# Side-chain swaps in a minibinder against a DUF1667 protein

The target was a DUF1667 domain-containing protein.

Target sequence: MAERKERVTCIVCPVGCKIEVSVKDGEVLSVEGNACVRGVEYAKEECTSPKRVLTTLVSVRGGVLPVTSVKTTKPIPKELVSRAQWEISKVTLEAPVPIGKLVLGNLLGTGVDVVATRSVEARKAVGHR

Starting minibinder: RRWVRRQRRRLRRIRERFGARAEVFVRRFEALLDYIDDNPDEEFDEDEVDEIVDNVILLLENR

Backbone model:
């Protein structure tokens, strides 16, 4: 694996340091931009956990399509993917659904959101009462 | 449509294999396939749907 640089914002304290992490083959080579040692540890864990984006379907009420596709806005830890699928599966959206609509916020406490990836128009007939 | 028929067969196998664990997904996917059959002129991304199905199968297997 080639060396890659990742940038994370530290959430350990109110300072919000912008930390650059160099990673190769799943190992941290360097950490820069931190103001404290706690930021180093946070950045290392954030950059080395195995993660994936989850894509699935949710129900839509009142739309021209009864489901839409959704995805996590960032990769989530692999061990959470099954639980995330079940939590997302409980959601039903009301049409209309625009692309990017927030479906579920702070998924499983991860700080990651779930958003719609396909728009669904509301089902209405001309002259509807 | 041949892709839709293939997907309906996949759903039958998924339902047989995983039972209640897959039911919510199967119902949603069937609804999508019904919509596609009813709207033959509308574009949809077959590869994206295939990826969604593959991911669900993987999650059900690795439970």
């Amino acid at each position: 694996m080639a060396e890659r640089k990742e940038r994370v914002t530290c959430i350990v304290c109110p300072v919000g340091c912008k930390i650059e992490v160099s990673v190769k083959d799943g190992e941290v080579l360097s950490v820069e931009g931190n103001a404290c040692v706690r930021g180093v540890e946070y950045a290392k864990e954030e950059c080395t956990s195995p993660k994936r984006v989850l894509t699935t379907l949710v129900s839509v009420r009142g739309g021209v399509l009864p489901v839409t596709s959704v995805k996590t806005t960032k990769p989530i830890p692999k061990e959470l993917v099954s639980r995330a699928q079940w939590e997302i599966s409980k959601v039903t959206l009301e049409a209309p659904v625009p692309i990017g609509k927030l479906v579920l916020g702070n998924l499983l406490g991860t700080g990651v959101d779930v958003v719609a990836t396909r728009s669904v128009e509301a089902r209405k007939a001309v002259g509807h009462r | 449509r041949r892709w839709v028929r293939r997907q309906r067969r996949r759903l039958r196998r998924i339902r047989e294999r995983f039972g209640a664990r897959a039911e919510v997904f199967v119902r949603r996917f069937e609804a999508l396939l019904d919509y596609i059959d009813d709207n033959p002129d509308e574009e949809f991304d077959e590869d994206e749907v295939d990826e969604i199905v593959d991911n669900v199968i993987l999650l059900l297997e690795n439970r």

Every structure and binding outcome here was predicted by a computer model, not measured.

## L32H and V56A

The first mutant paired L32H, in the binder's second helix, with V56A, in its third. Leu32 had rested against the target's Leu65 and Val67, while Val56 only grazed its Gln85. Once both swaps were introduced, the design became a weaker predicted binder.

The model could not place it reliably. A polar histidine may have suited that greasy patch poorly, but neither swap could be blamed individually. The starting design remained the incumbent, the best so far.

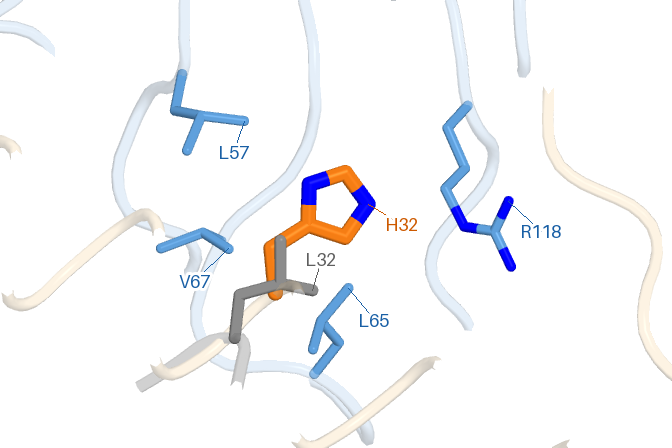
L32H near target Leu57, Leu65, Val67 and Arg118, with the old side chain gray, the new one orange and target residues blue. Dashes in these pictures mark polar contacts in a single prediction; the text counts only contacts that most of the models share.

## I52N

Ile52, in the binder's third helix, lay against target Thr56 and Leu57. Compared with the incumbent, I52N was predicted to reduce affinity.

No dependable bound structure emerged. Asparagine's polar amide was probably a poor substitute for hydrocarbon beside a leucine.

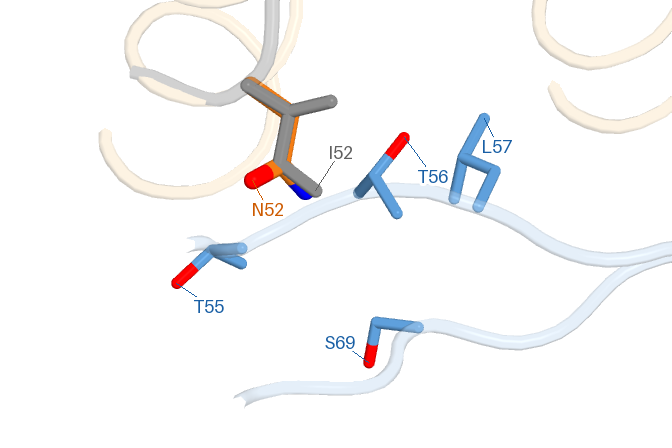
I52N laid onto the earlier design's pose, beside target Thr55, Thr56, Leu57 and Ser69.

## I52H

The next mutant traded the same isoleucine for histidine. Upon I52H, the modelled complex formed less readily.

Its geometry was uncertain, but a flat, polar ring may have been unable to reproduce isoleucine's nonpolar packing.

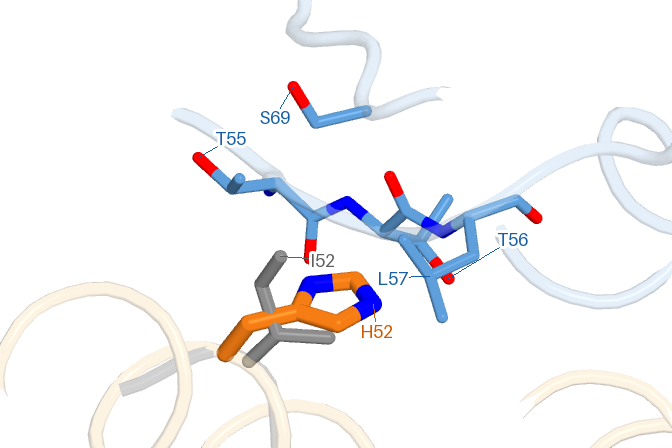
I52H overlaid on the earlier pose, with target Thr55, Thr56, Leu57 and Ser69.

## E48Q

Glu48, one turn earlier in that helix, just brushed target Ser69. With E48Q in place, the binder was expected to hold less tightly.

The swap removed a negative charge while keeping nearly the same shape. The mutant had no trustworthy placement, and the faint original contact did not explain the loss.

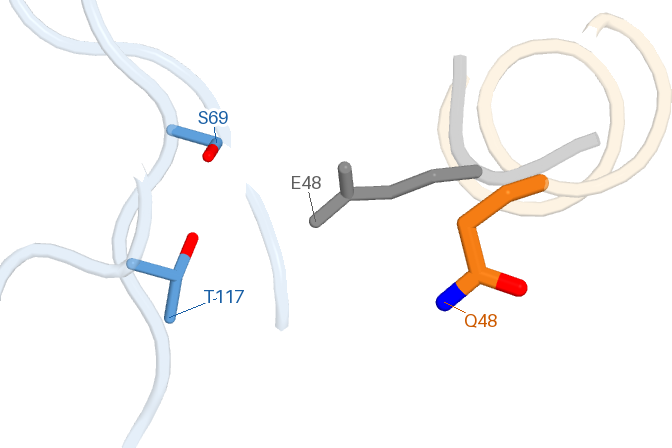
E48Q laid onto the earlier pose, near target Ser69 and Thr117.

## R28E

From the binder's second helix, Arg28 hydrogen-bonded to the target's Ser59 and to its backbone at Leu57 and Ser89, while leaning on Val58 and Ser89. Relative to the incumbent, R28E lowered the computed affinity.

The model settled on no convincing arrangement. Arginine can donate hydrogen bonds to backbone carbonyls, a job that the shorter, negatively charged glutamate presumably could not take over.

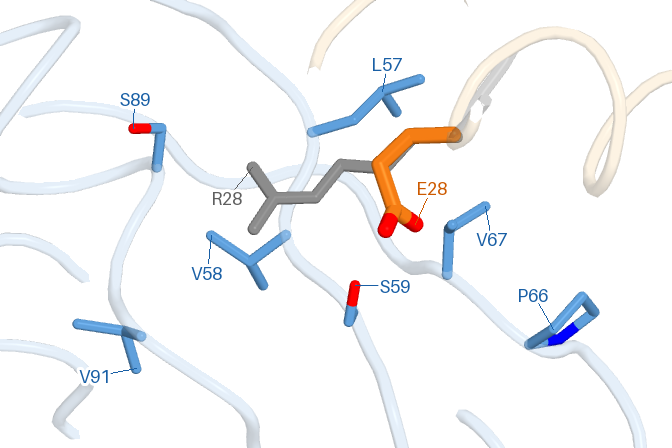
R28E overlaid on the earlier pose, among target residues including Leu57, Val58, Ser59 and Ser89.

## R28W

R28W put a large aromatic ring in place of that hydrogen-bonding arginine. After the swap, the complex was predicted to form less readily.

The new contacts could not be assigned with confidence. Bulk was apparently no replacement for arginine's flexible reach and polar tip.

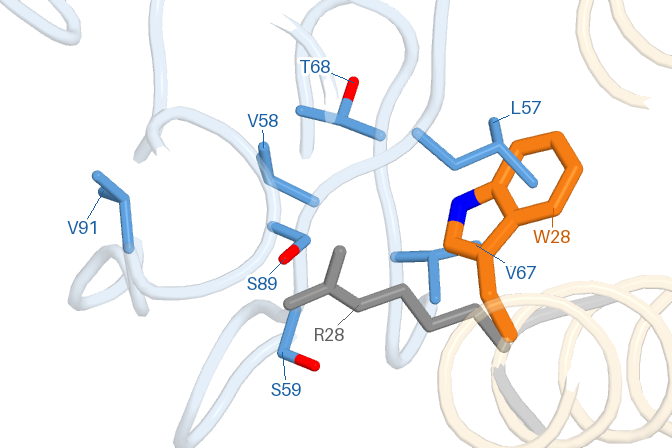
R28W laid onto the earlier pose, with target Leu57, Ser59, Val67 and Ser89 among its neighbours.

## L58W

Leu58, in the binder's third helix, had no consistent contact with the target. Once L58W was introduced, predicted binding was neither tighter nor weaker.

The tryptophan reached target Arg52 and Lys78, whose long side chains can lie along an aromatic face. Those contacts may have been too exposed to add much, and the incumbent stayed.

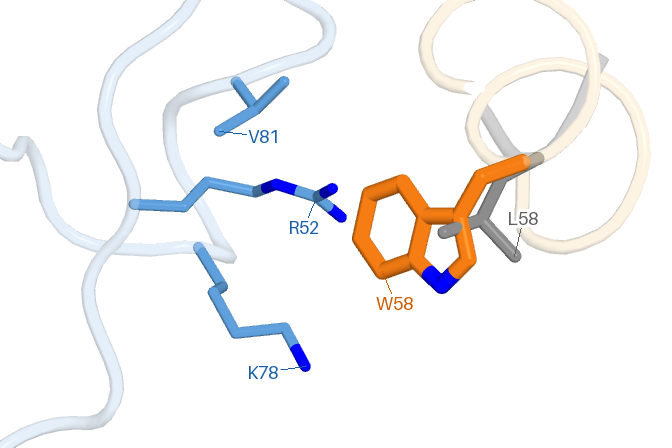
L58W beside target Arg52, Lys78 and Val81.

## I52T

I52T replaced the isoleucine next to target Thr56 and Leu57 with another beta-branched residue. Against the incumbent, it was predicted to weaken affinity.

No reliable binding mode appeared. Threonine is smaller and carries a hydroxyl, so the result suggested that nonpolar surface mattered more here than branching.

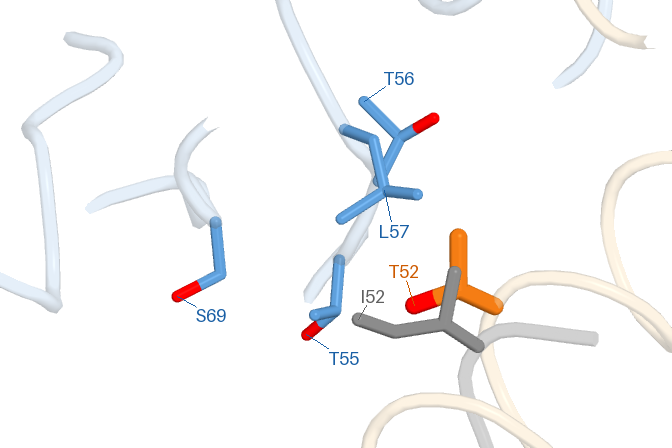
I52T with target Thr55, Thr56, Leu57 and Ser69.

## L58F

L58F put phenylalanine where the binder's leucine had lacked a steady partner. Upon this swap, the modelled complex formed about as readily as before.

The mutant's position on the target was uncertain, so no contact could be attributed to the ring. The starting design was still the incumbent.

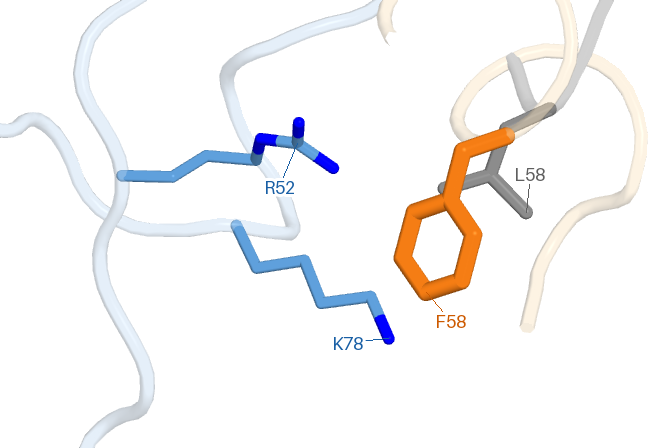
L58F near target Arg52 and Lys78.

## F29H

Phe29, in the binder's second helix, made only glancing contact with target Leu57. Once F29H was introduced, the design became a far tighter predicted binder.

His29 settled against Leu57, and the binder shifted on the target. Binder Phe25 now met target Trp86 and Ser89, and binder Phe44 met target Arg118. The smaller ring may have allowed a better seating, with much of the benefit arising away from the swap. This mutant became the incumbent.

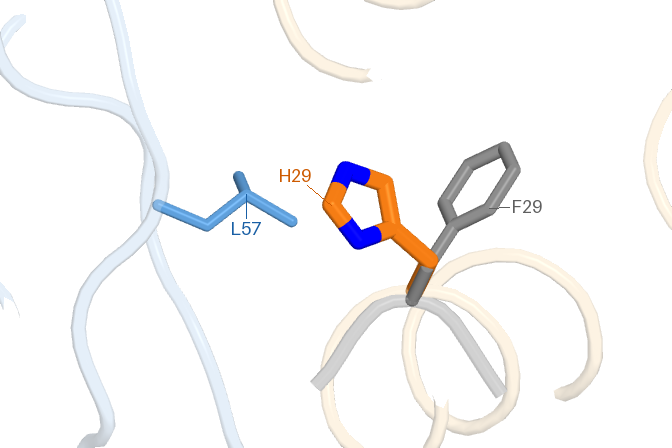
F29H next to target Leu57.

## R28M

In the new incumbent, Arg28 hydrogen-bonded to the target's Ser59 and Ser89 backbone and pressed against its Val67 and Ser89. By comparison, R28M was predicted to reduce affinity.

Methionine touched target Leu57, Val58 and Ser89 but made no hydrogen bonds. Binder Leu32 also parted from target Leu65, and the backbone of binder Asn55 lost its bond to target Gln85. A long, flexible chain seemed insufficient without the polar tip, and arginine stayed.

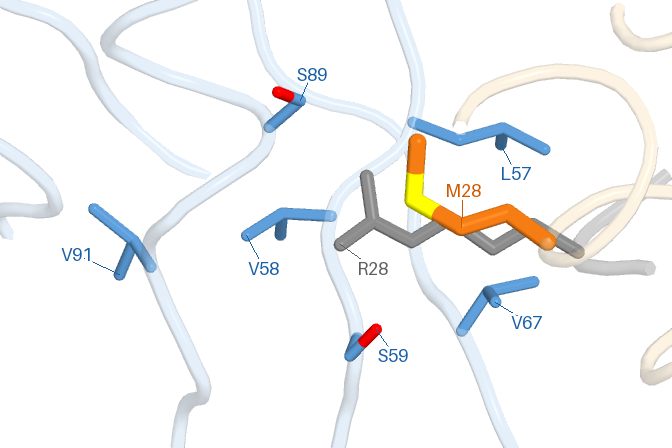
R28M among target Leu57, Val58, Ser59, Val67, Ser89 and Val91.

## N62D

Asn62, near the binder's C-terminus, skimmed target Ser82. Upon N62D, the complex was computed to form about as readily.

Aspartate made a hydrogen bond to that serine, perhaps merely replacing one with water. The swap was not kept.

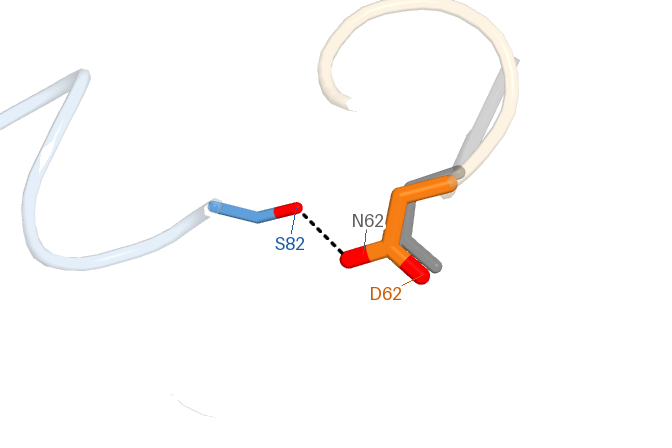
N62D beside target Ser82.

## L59T

Leu59, in the binder's third helix, sat against Ser82, Gln85 and Trp86 on a target helix. With L59T introduced, the modelled binder held more tightly.

Threonine kept those neighbours, hydrogen-bonded to Gln85 and used its backbone to bond to Ser82. Elsewhere, binder Phe25 and Leu58 gained contacts with target Gln85 and Val81, respectively, while binder Tyr35 left target Val64. A small hydroxyl-bearing residue likely matched this partly polar surface better. L59T joined F29H in the incumbent.

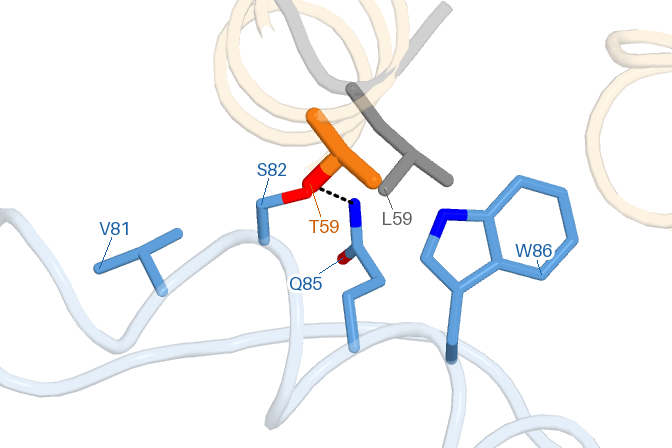
L59T with target Val81, Ser82, Gln85 and Trp86.

## I52M

The binder's Ile52 now lay along a target strand at Thr55, Thr56 and Leu57. Compared with the incumbent, I52M was predicted to enhance affinity.

Methionine covered the same residues, although binder Asn55 lost its backbone bond to target Gln85 and binder Leu58 slipped off target Val81. The contacts alone did not explain the gain. Possibly a flexible chain that remained nonpolar moulded better to the strand. I52M was carried forward.

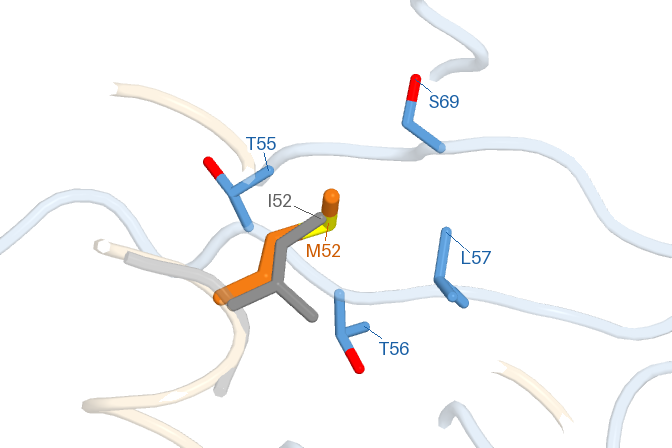
I52M alongside target Thr55, Thr56, Leu57 and Ser69.

## R28T

At this stage, binder Arg28 bonded to the target's Ser59 and to its backbone at Leu57 and Ser89, with Val58 and Val67 also lining the site. Upon R28T, the predicted complex formed far less readily.

Threonine scarcely reached Ser89, and the binder adopted a different orientation. The short side chain had probably removed an anchor, and the incumbent kept its arginine.

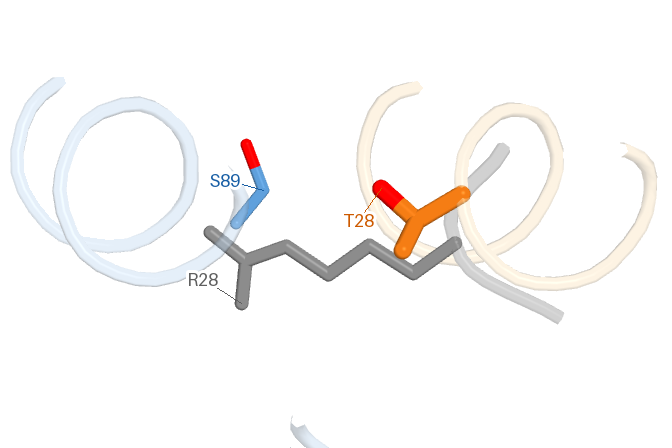
R28T near target Ser89, with the old binder laid onto the new pose.

## N55Y and L58Y

This mutant placed two tyrosines in the binder's third helix, where Asn55 had rested on target Leu54 and Leu58 had grazed target Arg52. Once N55Y and L58Y were introduced, the design became a tighter predicted binder.

Tyr55 nestled against the target's Arg52, Leu54 and Val81 and hydrogen-bonded to its Val53 backbone. Tyr58 lay against target Lys78 and Val81 and bonded to the Lys78 backbone. Binder Glu48 lost contact with target Thr55. Tyrosine's combination of ring and hydroxyl plausibly suited this patch, though neither swap was tested alone. Both were kept.

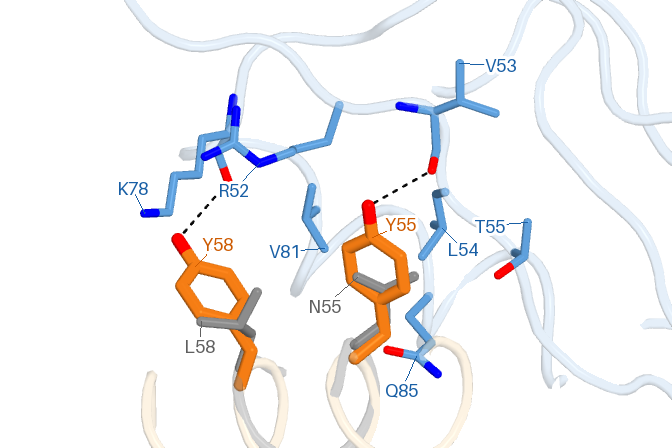
N55Y and L58Y amid target residues including Arg52, Val53, Leu54, Lys78 and Val81.

## The design with F29H, I52M, N55Y, L58Y and L59T

The last incumbent was the best overall, with far better predicted binding than the start and a confidently modelled interface.

Final sequence: RRWVRRQRRRLRRIRERFGARAEVFVRRHEALLDYIDDNPDEEFDEDEVDEMVDYVIYTLENR

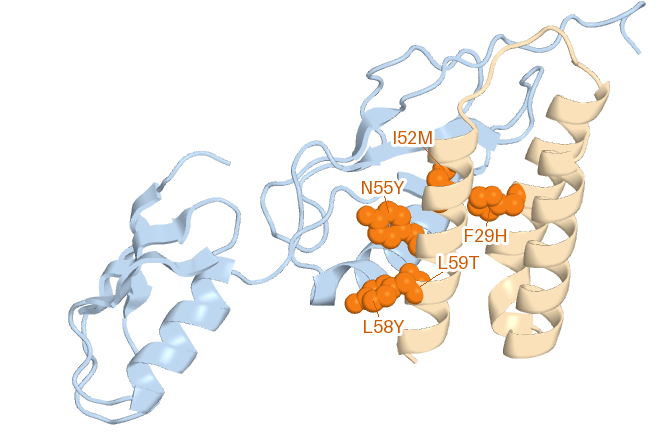
The whole final complex, with the target pale blue, the binder pale orange and side chains that differ from the start as orange spheres.

## What this target wanted from a binder

On the binder's second helix, the predictions favored arginine at 28, reaching the target's Ser59 and nearby backbone, and histidine over phenylalanine at 29. Around them, binder Val24 and Phe25 covered target Trp86, while binder Leu32 and Tyr35 covered target Leu65. In the following loop, Glu42 formed a salt bridge with target Arg118, though no swap tested it.

On the third helix, they favored flexible, nonpolar methionine at 52 and small, hydrogen-bonding threonine at 59. Tyrosines at 55 and 58 were favored as a pair, each combining packing with a bond to the target's backbone.

The predictions argued against replacing Arg28, putting polar residues at 52, or making E48Q or the L32H and V56A pair. Extra contacts were not enough in themselves: tryptophan at 58 and aspartate at 62 both added some, yet left predicted binding about where it was.